The target is Ribonuclease P protein component from the Parcubacteria group.

Target sequence: MAIPTVNRLTRREDFEEVFKKGKTVSGSFLFLKRLIDGRKTKPRISVVVPLKTAKMASQRNKARRIVSEVINSLLDKIDSKLTAVIVVTKMPENNINKLLRDDCLSVIKKSNILK

Starting binder: DENYLTEEDMEQFFDFMFAIAEEGGVAQLKKVSKMSDEDKEKYLSEHKERKGLKASERSIRRISRLFDKYALGALKEYLGEEEWKKYEEKSKRQ

Structure prediction before any mutation:
């Protein structure tokens, strides 16, 4: 299930500020770059899976789905002022669902973005 | 419209950065980032065909404006220090 549109980044400025000012927490397969914006009233999180991460579109779609499902399960607990981008950098060689989900949860916890 | 940027645009931005870095390393990325907006767009349009990348003209305009020092930092974070050095070494041949 995709992240609701209202909870995704859609503005150039927001992407640019995340890359300019955001702080990064890295896992084994992805990183989360984020900032807290006092002007925001709901969390905004986008998931990015470049071609270099996996050549097959089906694998990239799978990665987006796994990460998005973790985010969706936690939306009520994520800081409402969060603006973040998650970039998937590597696919696990096996056990993809479990390893990506666990890495995403670990990175989220380390990022200090939960209420 | 011009203020919007999608996850797909960001994915294609990384894809272009990788393609450019594969060709000419970090130095080529810096050269592209210093081009005028028109020259960046032309460069990316020509590059997409050679590298098999797909992007609309609108996406290329959006992406071209993202090339700056912050974008290079994002690429380094993606690659990690060891892989990044590989692209820095390629620049020395330029």
């Amino acid at each position: 299930m995709a992240i609701p549109t209202v909870n995704r980044l859609t503005r150039r400025e927001d992407f640019e500020e995340v890359f300019k000012k955001g702080k990064t927490v890295s896992g084994s397969f992805l990183f989360l770059k984020r900032l807290i914006d006092g002007r925001k009233t709901k969390p905004r999180i986008s998931v990015v899976v470049p071609l270099k991460t996996a050549k097959m579109a089906s694998q990239r779609n799978k990665a987006r789905r796994i990460v998005s499902e973790v985010i969706n399960s936690l939306l009520d607990k994520i800081d409402s002022k969060l603006t973040a981008v998650i970039v998937v950098t590597k696919m696990p060689e096996n056990n993809i669902n479990k390893l990506l989900r666990d890495d995403c949860l670990s990175v989220i916890k380390k990022s200090n973005i939960l209420k | 419209d011009e203020n919007y940027l999608t996850e797909e645009d960001m994915e294609q931005f990384f894809d272009f950065m990788f393609a450019i870095a594969e060709e000419g390393g970090v130095a080529q990325l810096k050269k592209v980032s210093k081009m005028s907006d028109e020259d960046k767009e032309k460069y990316l349009s020509e590059h997409k065909e050679r590298k098999g990348l797909k992007a609309s003209e609108r996406s290329i305009r959006r992406i071209s404006r993202l090339f700056d020092k912050y974008a290079l930092g994002a690429l380094k974070e993606y690659l990690g220090e060891e892989e990044w050095k590989k692209y820095e070494e390629k620049s020395k041949r330029q």

All structures and binding effects here are computational predictions, not experimental measurements.

Problem: What does E11W + L53G + R65E + E77L do to the starting design?

Solution: Predicted binding is reduced. The binder's Glu11 forms a salt bridge with target Arg64 and a hydrogen bond to the backbone of target Val49, and tryptophan keeps neither. Binder Leu77 also gives up a salt bridge, to target Lys33. New charge pairs, including binder Glu65 with target Arg12, apparently do not compensate.

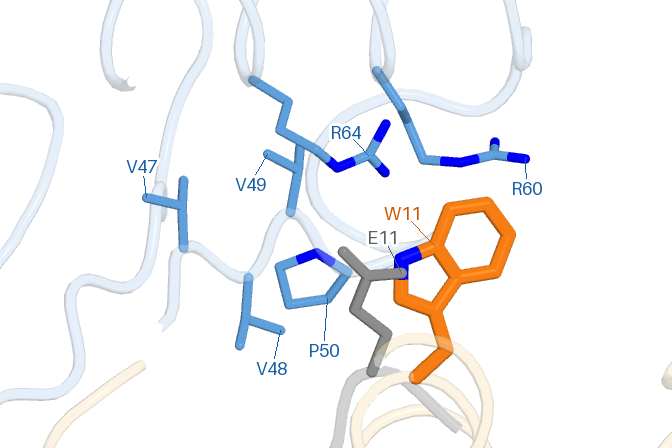
E11W near target Val49, Arg60 and Arg64, with the old side chain gray, the new one orange and target residues blue. The close-ups each come from a single predicted structure, whose polar contacts are dashed; the description keeps to bonds found in a majority of the models.

Problem: How does E2H + E11A + R61Y + L66Q compare with the start?

Solution: Predicted binding is essentially unchanged, and the starting design stays. Alanine also loses the polar contacts of binder Glu11, while binder Gln66 gains a hydrogen bond to the backbone of target Arg12. Either Glu11 is dispensable when its replacement is small, or the gains offset its loss.

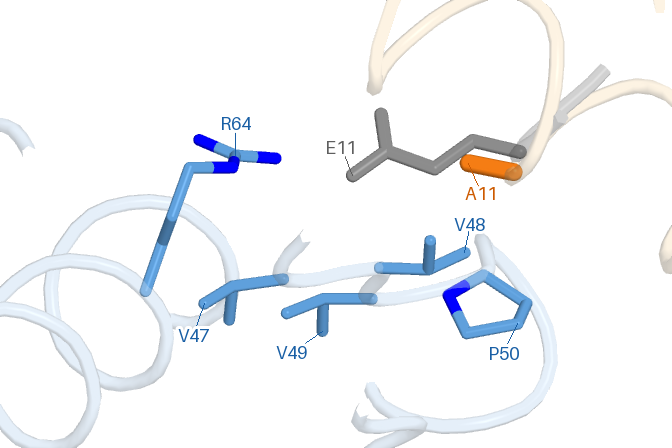
E11A beside target Val48, Val49, Pro50 and Arg64.

Problem: What happens with E11V + D15L + R61Y + E77I?

Solution: This mutant underperforms badly in silico. It has no reliably modelled placement on the target, so its contacts cannot be read. Three acidic binder residues that made hydrogen bonds become hydrophobic together, which may remove interactions that orient the binder.

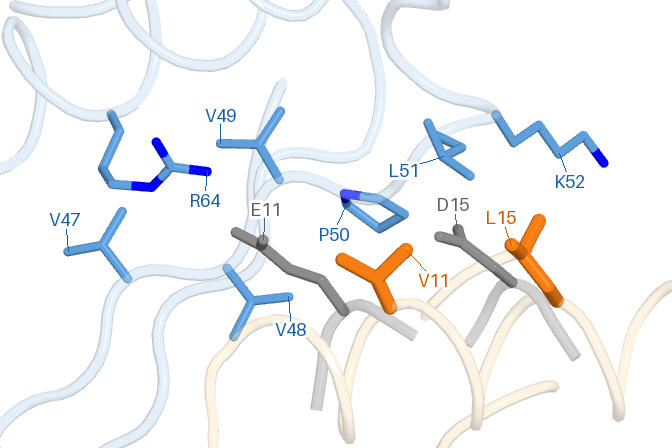
E11V + D15L with target Val49, Leu51 and Arg64.

Problem: What is the effect of E7Q + D15Y + L66E + E83G?

Solution: The modelled interface deteriorates sharply. Binder Gln7 lacks glutamate's salt bridge to target Arg8, and binder Tyr15 lacks aspartate's hydrogen bond to the backbone of target Leu51. Binder Glu66 pairs with target Arg12 but sits near the like charge of target Glu16. Any of these could contribute.

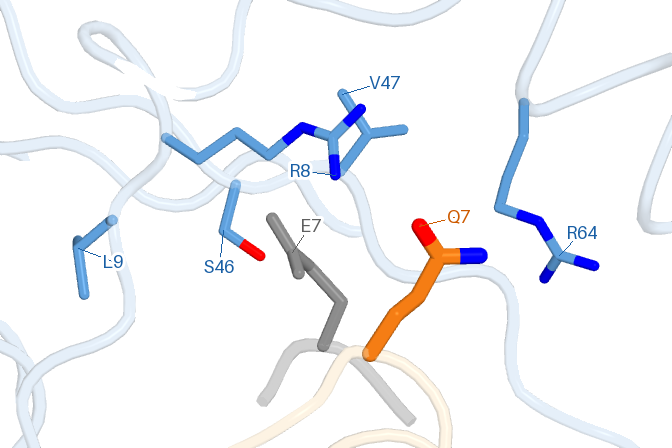
E7Q among target Arg8, Ser46 and Arg64.

Problem: How does the binder respond to A74W + Y78K?

Solution: Predicted binding is greatly reduced. Binder Tyr78 nestles against target Pro50, Lys52, Val87 and Thr89 and hydrogen bonds to target Thr53, whereas lysine rests only against target Thr24. Losing that ring is a plausible cause, though binder Trp74, now against target Phe19, Phe31 and Lys33, may also be too bulky.

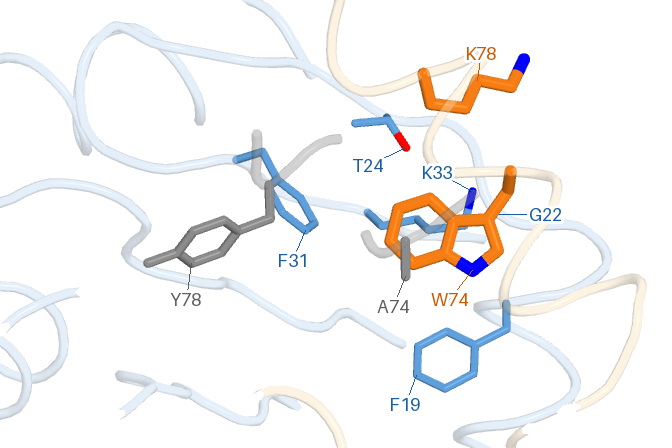
A74W + Y78K near target Phe19, Thr24, Phe31 and Lys33, with the old binder laid onto the new pose.

Problem: Where does T6M + E7S + E77Y + Y78S land?

Solution: It underperforms the start by a wide margin in silico. Binder Ser78 only grazes target Phe31 and Thr89, again suggesting that this patch needs a large ring. The mutations at binder positions 7 and 77 also remove salt bridges to target Arg8 and Lys33, so the blame may be shared.

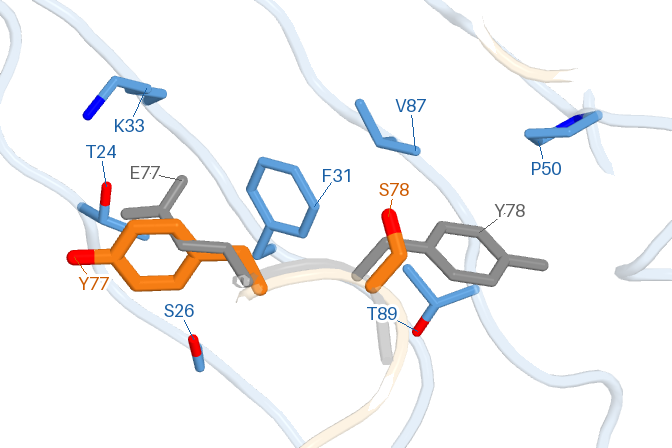
E77Y + Y78S facing target Thr24, Phe31, Val87 and Thr89.

Problem: What about Y4E + Y70A + Y78F + K92E?

Solution: The modelled interface holds about level, so the start remains the best design so far. Binder Phe78 loses tyrosine's hydrogen bonds but keeps its packing partners and adds target Phe31. Set beside lysine and serine, this suggests that the ring matters more than the hydroxyl. Binder Ala70 loses most of its contact with target Lys20, while binder Glu4 pairs with target Arg11.

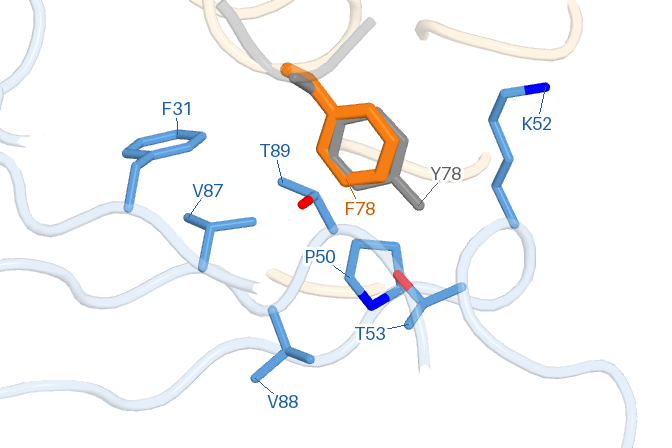
Y78F among target Phe31, Pro50, Lys52, Val87 and Thr89.

Problem: What comes of F18V + Y70H?

Solution: Predicted binding is improved, and this mutant becomes the best design so far. Binder Val18 still touches target Lys52, and binder His70 lies against target Phe19 as well as Lys20. That extra ring contact may help, but contacts also shift near the binder's N-terminus, and neither mutation is tested alone.

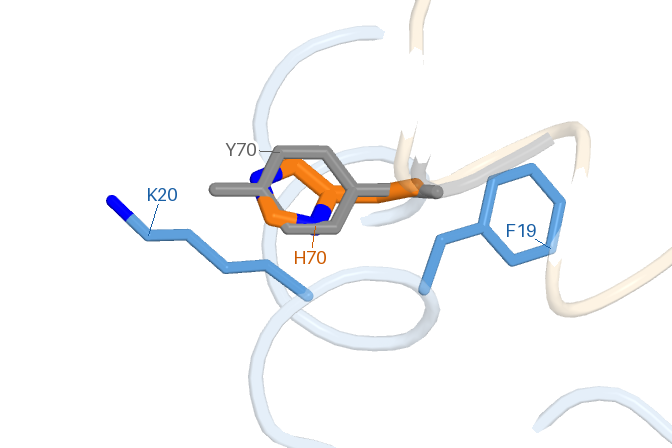
Y70H beside target Phe19 and Lys20.

Problem: With F18V + Y70H carried forward, what does S64A + A71Y do?

Solution: It performs about the same in silico and is not kept. Binder Tyr71 leans on target Phe19, which alanine hardly reached, while binder position 64 makes no lasting contact either way. The added packing brings no clear net benefit.

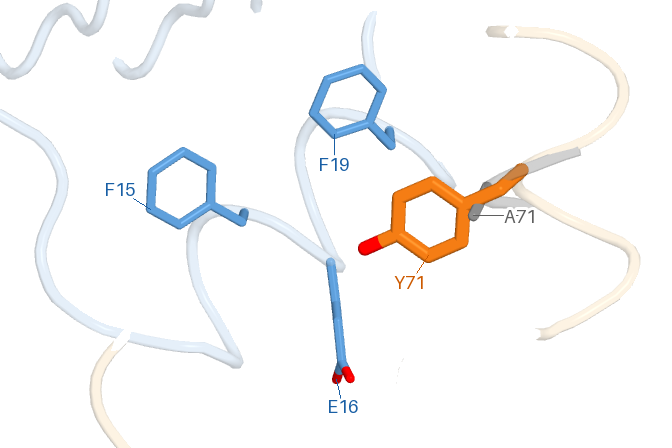
A71Y near target Phe15, Glu16 and Phe19.

Problem: How does the pairing A71Y + K92E fare?

Solution: Predicted binding is again about unchanged, and neither mutation is retained. Binder Tyr71 meets target Phe19 as before, and binder position 92 stays off the interface. Reaching that phenylalanine seems insufficient by itself.

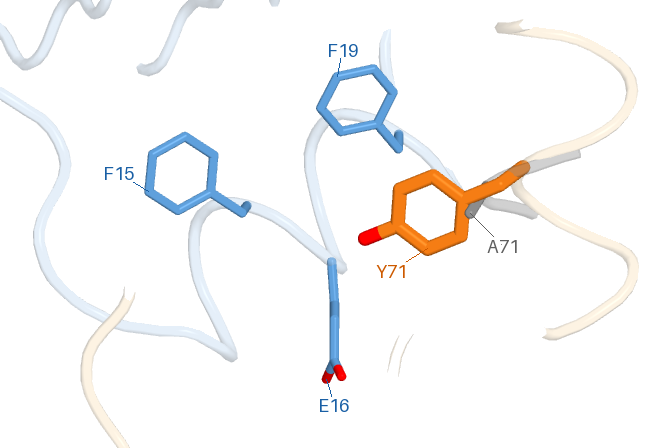
A71Y alongside target Phe15, Glu16 and Phe19.

Problem: What follows from L5E + F14R + D15S + E83D?

Solution: Predicted binding is severely reduced, and no dependable bound arrangement emerges. In the best design so far, binder Leu5 rests on target Arg12 and Phe15, and binder Phe14 on target Val48 and Pro50. Putting charges into these largely nonpolar contacts is probably costly, and the hydrogen bond from binder Asp15 is also at risk.

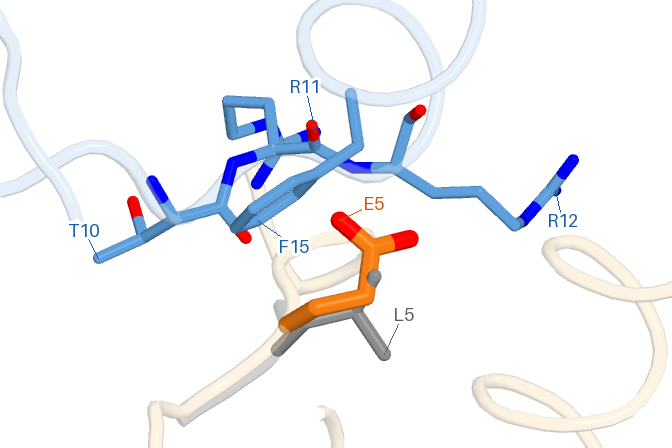
L5E near target Thr10, Arg12 and Phe15, with the mutant laid onto the earlier design's pose.

Problem: What does E38D + K51Y + D68F + A71Y change?

Solution: The mutant outperforms the best design so far in silico, and all four mutations are carried forward. Binder Tyr71 now touches and hydrogen bonds to target Glu16 while also contacting target Phe19. The other three residues have no stable target contact. Since A71Y brought no gain in two earlier mutants, they may help indirectly, perhaps by adjusting the binder's helices, but the contacts do not show how.

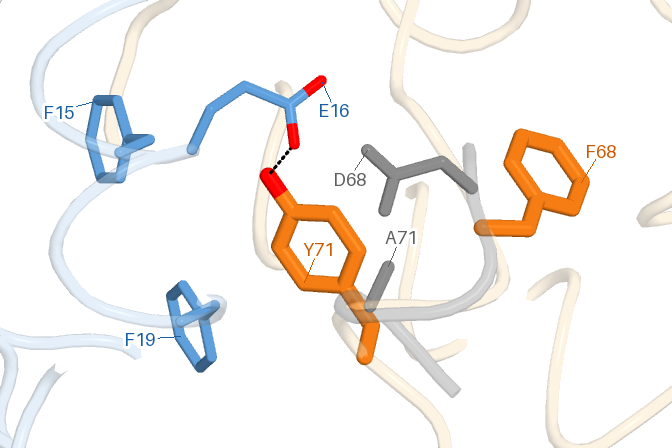
D68F + A71Y with target Phe15, Glu16 and Phe19.

Problem: On this new background, how does E11M + L53I + A74D + L79K perform?

Solution: The modelled interface deteriorates. Binder Met11 keeps some packing but loses the polar links to target Val49 and Arg64. Binder Lys79 largely lets go of target Lys52, as like charges might. Binder Asp74 gains a salt bridge to target Lys33, but holding a charge against target Phe19 may carry a cost.

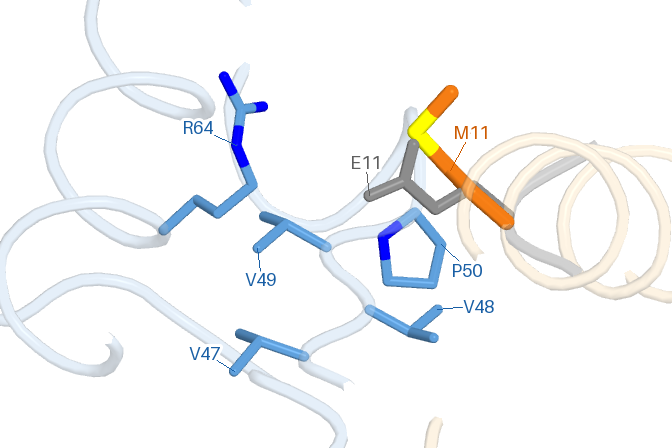
E11M beside target Val49, Pro50 and Arg64.

Problem: What is the result of E7Y + F67N?

Solution: Predicted binding stays roughly level, and the mutant is set aside. Binder Tyr7 trades contacts with target Arg8 and Ser46 for packing against target Arg64, so Glu7 appears replaceable. Binder position 67 keeps its hydrogen bond to target Glu16, which comes from its backbone and needs no particular side chain.

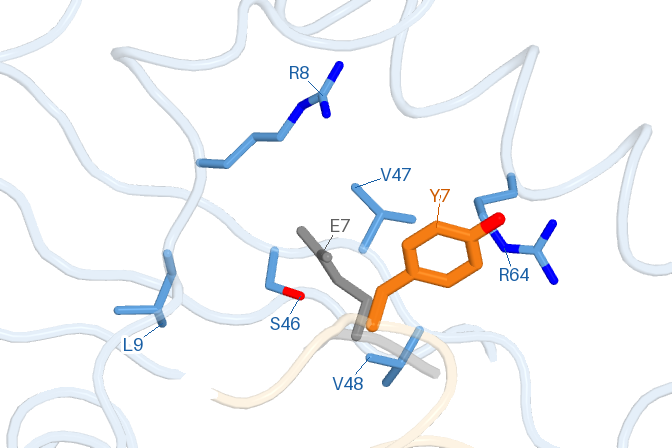
E7Y among target Arg8, Ser46 and Arg64.

Problem: What happens with M10I + V18F + H70Y + Y71P?

Solution: This combination underperforms in silico. Binder Ile10 keeps methionine's contacts with target Phe15, Phe19 and Val48, but binder Pro71 loses tyrosine's hold on target Glu16 and Phe19 and may distort its helix. The mutant also undoes the earlier favorable pair at binder positions 18 and 70, so proline cannot be singled out.

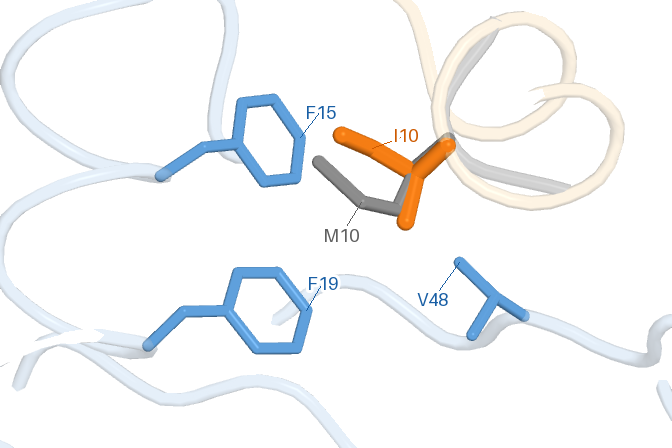
M10I against target Phe15, Phe19 and Val48.

Problem: How does L5R + L53Q affect the design?

Solution: There is a large reduction in predicted binding. Binder Arg5 loses both leucine's packing against target Phe15 and its backbone hydrogen bond with target Thr10. Binder residues 2 to 4 lose contacts too, suggesting that Leu5 anchors the whole N-terminal loop. Binder Leu53 only brushed target Leu51, making its replacement the less likely cause.

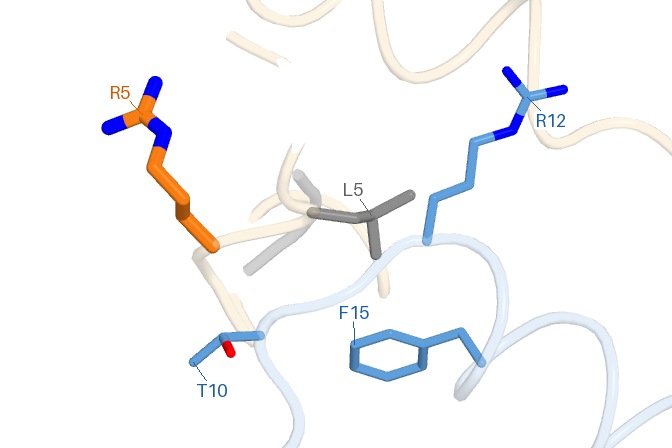
L5R near target Thr10, Arg12 and Phe15.

Problem: What does D15E + A74R do?

Solution: The modelled interface deteriorates markedly. Binder Glu15 keeps the hydrogen bond to the backbone of target Leu51 and adds one to that of Lys52. Binder Arg74 hydrogen bonds to target Thr24 but brings its positive charge close to target Lys33, and binder Tyr78 slips off target Val87. Repulsion and crowding around Arg74 are plausible causes, although a cost from the longer Glu15 cannot be excluded.

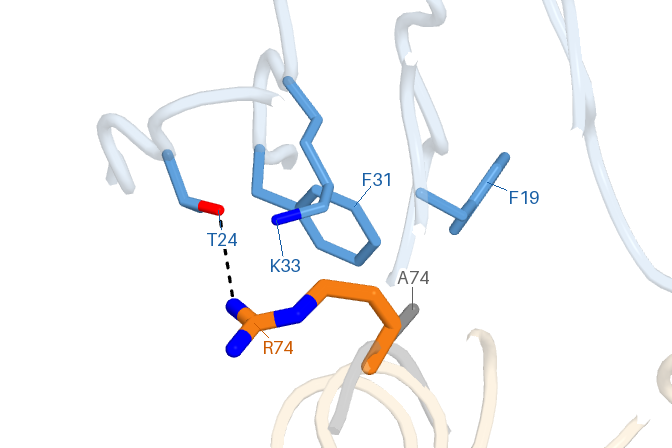
A74R among target Phe19, Thr24, Phe31 and Lys33.

The best design overall carries F18V + E38D + K51Y + D68F + Y70H + A71Y, and it far outperforms the start in silico.

Final binder: DENYLTEEDMEQFFDFMVAIAEEGGVAQLKKVSKMSDDDKEKYLSEHKERYGLKASERSIRRISRLFFKHYLGALKEYLGEEEWKKYEEKSKRQ

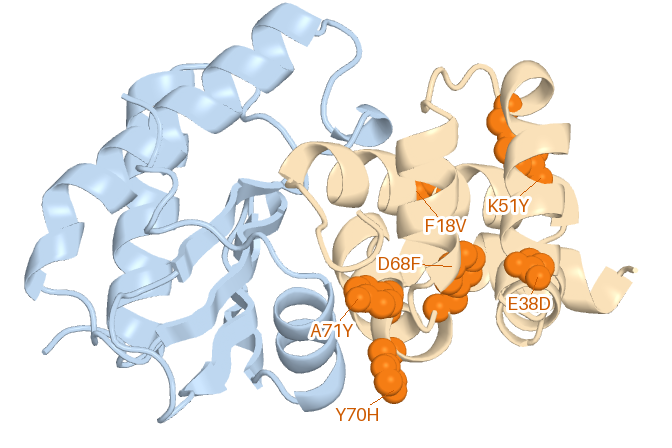
The final complex, with the target pale blue, the binder pale orange and side chains that differ from the start as orange spheres.

The predictions favor a binder that covers this target's nonpolar patches. Binder position 5 suits a hydrophobic residue such as leucine against target Phe15, with its backbone paired to target Thr10. Binder position 78 calls for an aromatic ring, tyrosine or phenylalanine, against target Pro50, Lys52, Val87 and Thr89. Binder Met10 and Phe14 cover the surface formed by target Phe15, Phe19, Val48 and Pro50, and a small alanine fits at binder position 74. The best design also places His70 against target Lys20 and Tyr71 against target Glu16 and Phe19, though each arrived alongside other mutations.

Around that core, the predictions favor keeping binder Glu11 and Asp15, which hydrogen bond to the target backbone at Val49 and Leu51. Only the alanine mutant holds level at binder position 11, and every mutant that changes Asp15 fares much worse, always with other mutations present. Binder positions 4, 7 and 67 look more forgiving. The changes to avoid, as far as these combined mutations reveal, are charges at binder positions 5 and 14, bulk or charge at 74, proline at 71, and loss of the ring at 78.